The target is a VOC domain-containing protein from a mine drainage metagenome, and the sequence used may be a single domain of it. The binding site spans helices, strands and the loops between them, and the binder is an antibody Fv.

Target sequence: MNATSAMTLTRLVLGVSDIEISERFYRDVLGLPTQRSGDTVTVRWPAFTLELHERPPSDRGKFSFGFQVGAAADVDLWAQRLRAARADIVSGPATHGSSRSLFCVDPDNYEIEIFFAG

Starting design: VH: EVKLDETGGGLVQPGRPMKLSCVASGFLEDLRRVNWVRQSPEKGLEWVAQITAERHGGETYYSDSVKGRFTISRDDSKSSVYLQMNNLRVEDMGIYYCTGLGLDDLYWGQGTSVTVSS VL: DVVMTQTPLSLPVSLGDQASISCRSSQSFLDPFGSRLFRWYLQKPGQSPKVLIYKVSNRDSGVPDRFSGSGSGTDFTLKISRVEAEDLGVYFCSQSFDHTYTFGGGTKLEIK

Computed backbone of the complex, before any changes:
């Protein structure tokens, strides 16, 4: 029997100001398998979907979402990729106990963590 | 809207220290980054130091020209950012501005003058 | 380190003229992510710099539509379609990369 009591978080929807610019960031900088349909970009994992919709973004700078990587050294490789794309790394890479993480922002200033959980 | 007010400038002899303060009249925590930028006739606008928001670890960054001599710090309970300048040189003189980056908005203070003369 | 080179250093104009100011970066910004912190500023005498344009082409609040920014890669341009007296002063560009800021040397817009 599933341990959840009928609810599982499976979807995040964000408004972005320019869907083409966001598609290039998530596809080309973050290397995610994006699918574009009109004014929507979608990234699907087996248990979770990220959707970007072209509309005014709101309430940024005090929440974040994260992408987990398999090793602490991978965080440093992602930092190199972000710097090569001239993306804005707002903190890190830094180690906290056994974990390692960085924060960057996307084209609309949504804060993104790339992290190794340790 | 954030207003930034710098204080602490004045006349100082080479080799002596000076501490600048920047008080934010809005929420200092809403600024992702606070920088010190200086301006002189010889070098124009020159970035000096940055401190990130506490939620991003309060990380500090320095230009090569001041590294090891200057220290940027923050005290969020006083809505303030400081620049401790040690071993001042003639080439450090100029108008020092505090700048703050929100999401896309960049706020500038009015500046405080630092004169390094024997 | 990134170097930002502005041309011209001085731009004499008559009121009502068009004006164009160039900013060149020593490193390429290959796409809009690398240029998102690119800004143009105006500094009037006795004042701190004020933001005119952010993200290469977006006018800051209250900036008249006679100001426009454009560019990509290494080359960026600020245009003023009809210069007014309030537009006189020194124009700077800036870019931030990896927590550092680099400023152009400035362009003085002044009356002939």
């Amino acid at each position: 029997m599933n341990a959840t009591s009928a609810m599982t978080l499976t979807r995040l929807v964000l408004g972005v100001s320019d869907i083409e610019i966001s598609e290039r960031f998530y596809r080309d900088v973050l290397g995610l398998p994006t699918q574009r349909s009109g004014d929507t970009v979608t990234v699907r994992w087996p248990a979770f979907t990220l959707e970007l919709h072209e509309r005014p973004p709101s309430d940024r700078g005090k929440f974040s979402f994260g992408f987990q990587v398999g090793a602490a050294a991978d965080v440093d490789l992602w930092a190199q990729r972000l710097r090569a794309a001239r993306a804005d790394i707002v903190s890190g890479p830094a180690t906290h106990g056994s974990s390692r993480s960085l924060f960057c922002v996307d084209p609309d200033n949504y804060e993104i963590e790339i992290f190794f959980a340790g | 809207e954030v207003k930034l007010d710098e204080t602490g400038g004045g006349l100082v002899q080479p080799g002596r220290p000076m501490k600048l303060s920047c008080v934010a009249s809005g929420f200092l925590e809403d600024l992702r980054r606070v920088n010190w930028v200086r301006q002189s006739p010889e070098k124009g606008l020159e970035w000096v130091a940055q401190i990130t928001a506490e939620r991003h670890g309060g990380e500090t960054y320095y230009s090569d020209s001041v590294k090891g001599r200057f220290t940027i710090s923050r005290d969020d309970s006083k809505s303030s950012v400081y620049l401790q300048m040690n071993n001042l040189r003639v080439e450090d003189m100029g108008i020092y501005y505090c700048t703050g980056l929100g999401l896309d908005d960049l706020y500038w203070g009015q500046g405080t003058s630092v004169t390094v003369s024997s | 380190d990134v170097v930002m080179t502005q041309t011209p250093l001085s731009l004499p104009v008559s009121l009502g003229d068009q004006a164009s100011i160039s900013c060149r970066s020593s490193q390429s910004f290959l796409d809009p992510f690398g240029s998102r912190l690119f800004r143009w500023y105006l500094q009037k005498p006795g004042q701190s710099p004020k933001v005119l344009i952010y993200k290469v082409s977006n006018r800051d609040s209250g900036v008249p539509d006679r100001f426009s920014g454009s560019g990509s890669g290494t080359d960026f341009t600020l245009k003023i379609s009809r210069v007014e007296a309030e537009d006189l002063g020194v124009y700077f560009c800036s870019q931030s990369f990896d927590h550092t800021y680099t400023f152009g040397g400035g362009t003085k817009l002044e009356i002939k």

All structures here are modelled, and every verdict on binding is a prediction drawn from them, not a measurement. Residues are numbered sequentially along each chain, not by an antibody scheme. Each mutant is built on and compared with the reference, the best design so far.

The first mutant is heavy-chain D104→Y / light-chain F29→W / light-chain H99→S. In the starting design, the aspartate hydrogen-bonds to target N109, the phenylalanine rests on target R86, and the histidine touches target V90 and bonds to the I89 backbone. Predicted affinity is far lower. The mutant cannot be placed reliably on the target, so contacts cannot explain the loss.

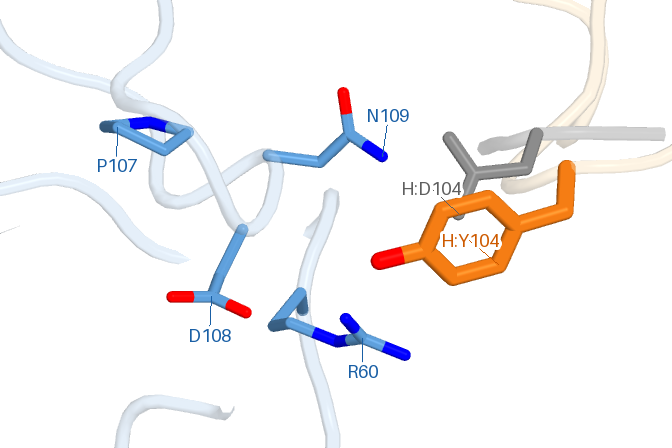
Heavy-chain D104→Y, overlaid on the earlier pose near target R60 and N109, with the old side chain gray, the new one orange and target residues blue. The close-ups each come from a single predicted structure, whose polar contacts are dashed; a bond that most other predictions lack is treated as absent in the text.

Heavy-chain D30→P / heavy-chain R32→P / light-chain F97→Y alters, respectively, a salt bridge to target K62, glancing contacts around target V90, and packing against target R83 and R86. Predicted affinity falls steeply, again without a trustworthy pose. Two prolines may distort CDR-H1, though their effect is not separated from the tyrosine's.

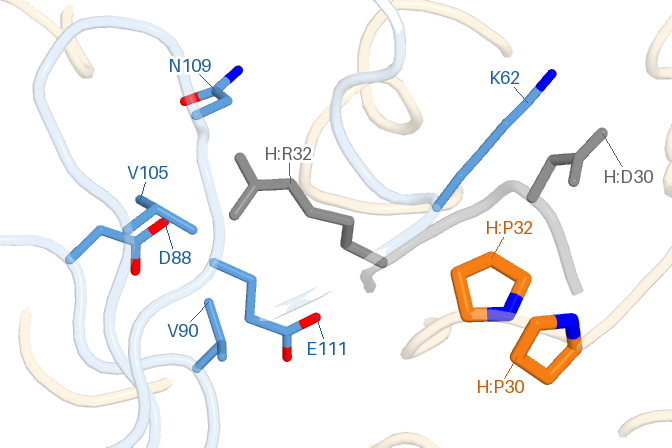
Heavy-chain D30→P / R32→P beside target K62, V90 and N109.

Heavy-chain R33→Q replaces an arginine that forms a salt bridge with target D88 and bonds to the I89 backbone. Predicted affinity is higher, and this mutant becomes the reference. The glutamine holds no stable contact, but heavy-chain R32 settles on target V90 and heavy-chain T52 engages target S91, while heavy-chain E59 and light-chain S28 lose contacts. The shorter, neutral side chain may let its neighbours sit better.

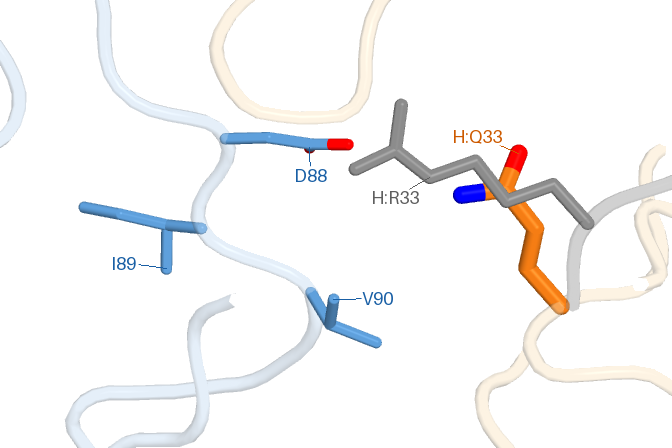
Heavy-chain R33→Q with target D88, I89 and V90.

Next comes heavy-chain R32→K / heavy-chain G57→Y / light-chain L30→E. The arginine lies against target V90, the glycine grazes target H96, and the leucine has no lasting partner. The combination raises predicted affinity and is carried forward. The lysine keeps target V90 and adds a hydrogen bond to N109, the tyrosine meets target H96 and F103, and the glutamate only brushes target R86. The new aromatic packing and hydrogen bond plausibly outweigh some lost light-chain contacts, but no single mutation can be credited.

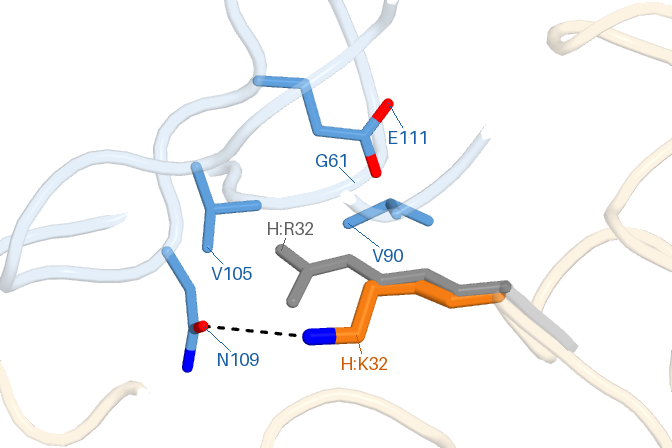
Heavy-chain R32→K among target V90, V105, N109 and E111.

In heavy-chain R55→S / light-chain E30→L / light-chain D31→G, the outgoing arginine pairs with target E111, the glutamate skims target R86, and the aspartate has no steady contact. This mutant has lower predicted affinity. Serine barely reaches target F103, the light-chain replacements add little, and heavy-chain K32 and Q33 lose contacts at target V90. Removing the salt bridge is a likely cause.

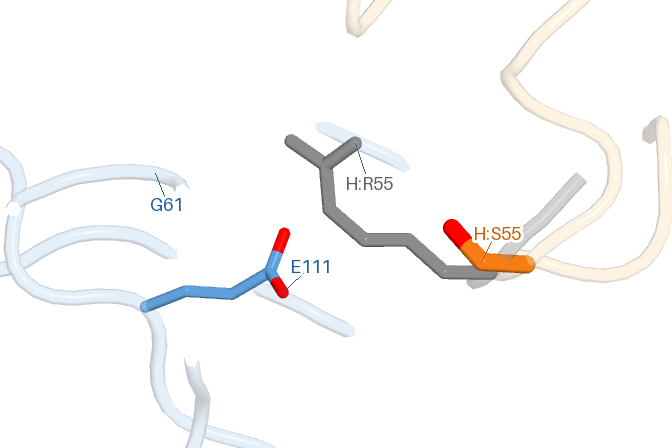
Heavy-chain R55→S near target G61 and E111.

Light-chain D31→G on its own removes that same unengaged aspartate. Predicted affinity is essentially unchanged, and the reference stays. The glycine lightly touches target A85 and R86, and light-chain R36 gains a bond to the target D106 backbone. This suggests that the preceding loss involves the other two mutations.

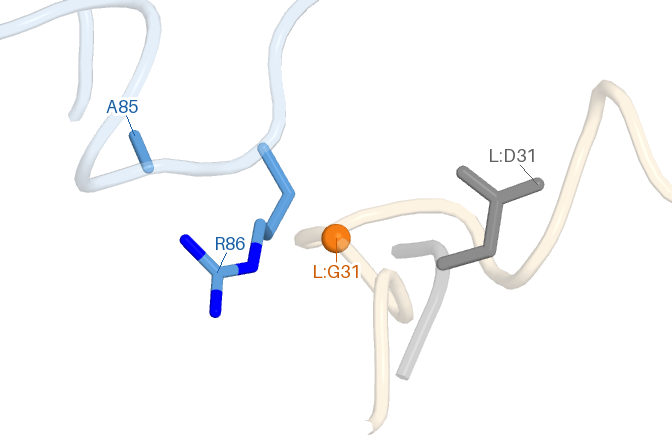
Light-chain D31→G next to target A85 and R86.

Heavy-chain H56→F / heavy-chain L103→Y / light-chain F33→R involves three loops. The histidine contacts target S91 and F103 and hydrogen-bonds to E111, the leucine leans on target R60, and the light-chain phenylalanine covers target I21, R24, F25, V29 and P107. Predicted affinity comes out lower. Heavy-chain F56 packs but cannot bond to target E111, and light-chain R33 largely leaves the mostly hydrophobic patch. These losses may exceed what heavy-chain Y103 gains at target D108 and N109.

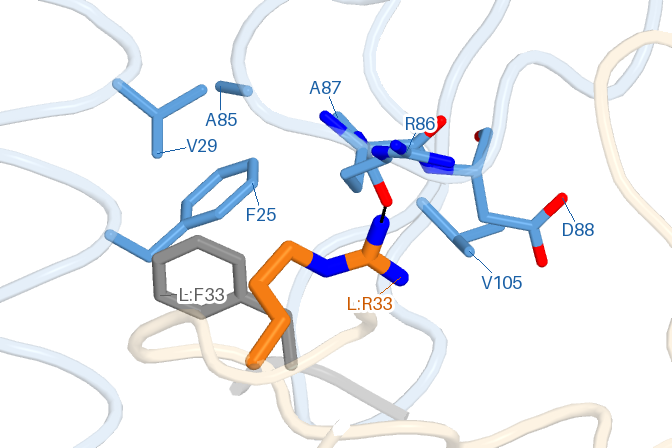
Light-chain F33→R with target F25, V29 and R86.

Heavy-chain Y57→K / heavy-chain D104→V / light-chain F33→I exchanges the ring on target H96 and F103, a hydrogen-bond partner of target N109, and the ring on the hydrophobic patch. The result is much lower predicted affinity. Lysine still lies along target H96 and F103, but valine loses the hydrogen bond, and isoleucine reaches only target F25 and A87. Both mutants that replace heavy-chain D104 fare very poorly, which hints at its importance without isolating it.

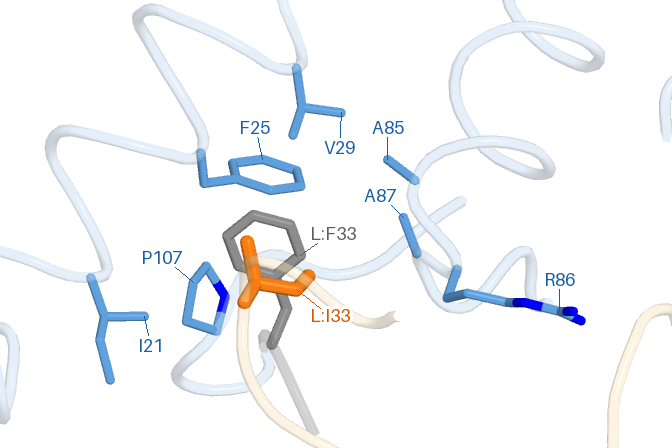
Light-chain F33→I amid target I21, F25, V29 and A87.

Light-chain P32→R replaces a proline in faint contact with target I21, A85 and R86. Predicted affinity holds about level, so the mutation is not kept. The arginine forms a salt bridge with target D28 and bonds through its backbone to target R24. The cost of desolvating and ordering a long side chain may cancel these gains.

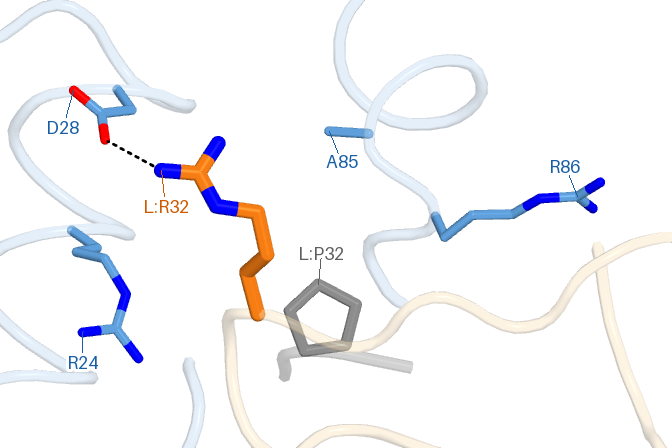
Light-chain P32→R beside target R24 and D28.

With light-chain F33→S / S35→F / R36→H, the residues replaced are the ring on the hydrophobic patch, a serine bonded to the target R86 backbone, and an arginine currently without a stable partner. There is no appreciable change in predicted affinity, and the reference stands. The new serine and phenylalanine both touch target I21, the histidine stays unengaged, and heavy-chain K32 loses its bond to target N109. The relocated ring may partly substitute for the original.

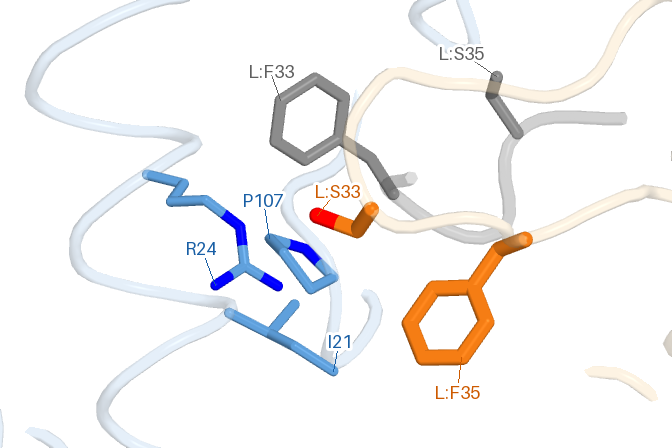
Light-chain F33→S / S35→F near target I21, R24 and P107, with the old binder overlaid on the new pose.

Heavy-chain K32→R / Q33→N / T52→K changes the central contacts. In the reference, the lysine and glutamine both pack against target V90, bonding to target N109 and the V90 backbone respectively, while the threonine bonds to target S91. Predicted affinity drops sharply. Arginine retains the N109 bond and the new lysine reaches target V90 and S91, but heavy-chain positions 32 and 33 and light-chain H99 all stop packing on V90. The fit here seems sensitive to side-chain size.

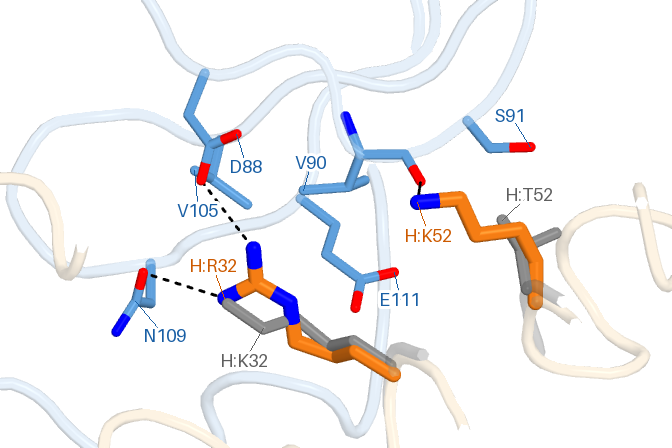
Heavy-chain K32→R / T52→K around target V90, S91 and N109.

Light-chain D31→G / R36→K / D60→A replaces three residues that lack steady target contacts. Predicted affinity is higher, making this the new reference. The lysine hydrogen-bonds to target N109, while the glycine and alanine remain unengaged. Light-chain L37 gains target D88 and light-chain H99 gains target I89 and G92, although heavy-chain Q33 loses its packing on target V90. Since the glycine alone is neutral, the gain probably involves the lysine, the alanine or the combination.

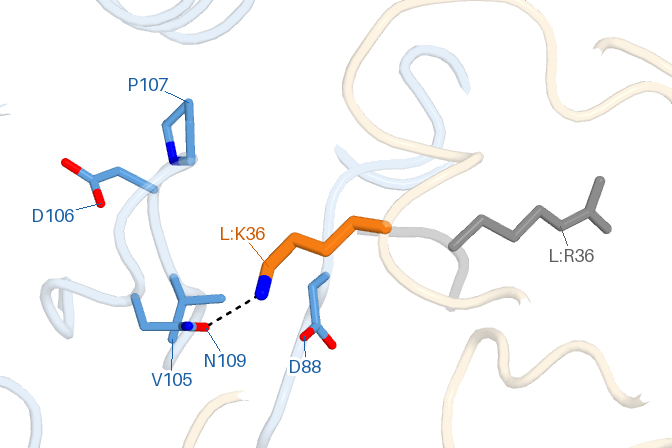
Light-chain R36→K near target D88, D106 and N109, with the old binder overlaid on the new pose.

In heavy-chain Y57→F / light-chain F29→Y / light-chain D98→Y, the old tyrosine sits on target H96 and F103, the phenylalanine sits on target R86, and the aspartate pairs with target R83. The mutations lower predicted affinity. Both aromatic swaps keep their partners. Light-chain Y98 trades the salt bridge for bonds to the target R83 and A87 backbones and packing on I89, while light-chain L37, F97 and H99 lose contacts. Lost charge pairing and added bulk are plausible causes.

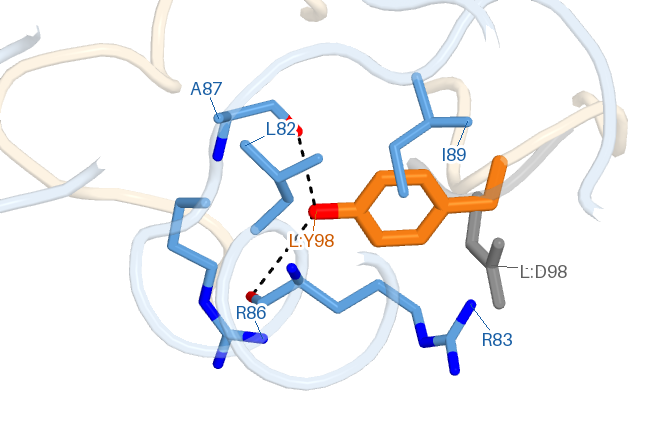
Light-chain D98→Y with target R83, A87 and I89.

Light-chain P32→W replaces a proline that now rests on target R24. Predicted affinity is lower. Tryptophan spreads over target I21, R24, F25, V29, A85 and P107, but light-chain F33 shifts off target R24 and V29, and light-chain L37 leaves target D88. The large ring appears to compete with its neighbour for an occupied surface.

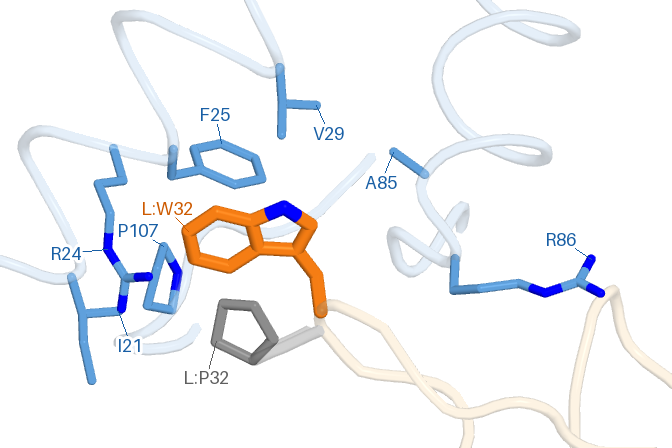
Light-chain P32→W among target I21, R24, F25 and V29.

The best design overall carries heavy-chain R32→K / R33→Q / G57→Y and light-chain L30→E / D31→G / R36→K / D60→A. Its predicted affinity is far higher than the starting design's, and its interface is modelled with confidence.

Final design: VH: EVKLDETGGGLVQPGRPMKLSCVASGFLEDLKQVNWVRQSPEKGLEWVAQITAERHYGETYYSDSVKGRFTISRDDSKSSVYLQMNNLRVEDMGIYYCTGLGLDDLYWGQGTSVTVSS VL: DVVMTQTPLSLPVSLGDQASISCRSSQSFEGPFGSKLFRWYLQKPGQSPKVLIYKVSNRASGVPDRFSGSGSGTDFTLKISRVEAEDLGVYFCSQSFDHTYTFGGGTKLEIK

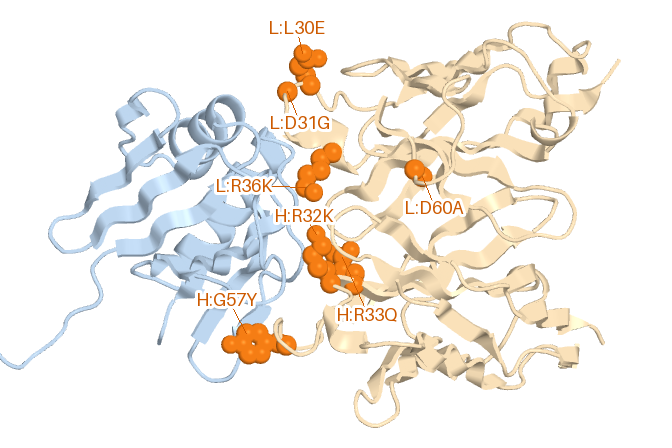
The final complex, with the target pale blue, the binder pale orange and side chains that differ from the start as orange spheres.

At the centre of this site, the predictions favor closely fitting polar residues around target V90 and S91: heavy-chain K32, Q33 and T52. They favor hydrogen-bond partners for target N109, supplied by heavy-chain K32 and D104 and light-chain K36, and an aromatic ring at heavy-chain 57 against target H96 and F103. The best design also keeps heavy-chain R55 and H56 on target E111, heavy-chain D30 on target K62, and light-chain D98 on target R83. The hydrophobic patch around target F25 suits light-chain F33, although a ring at light-chain 35 may compensate for its loss.

Most of these preferences come from combined mutations, so they are tentative for any one position. The predictions argue against prolines in CDR-H1, removing the polar partners of target E111, N109 or R83, and crowding a second large ring in at light-chain 32. A salt bridge alone is no guide to predicted affinity: adding one to target D28 changes little, and the mutant that gives up the heavy-chain bridge to target D88 comes out ahead.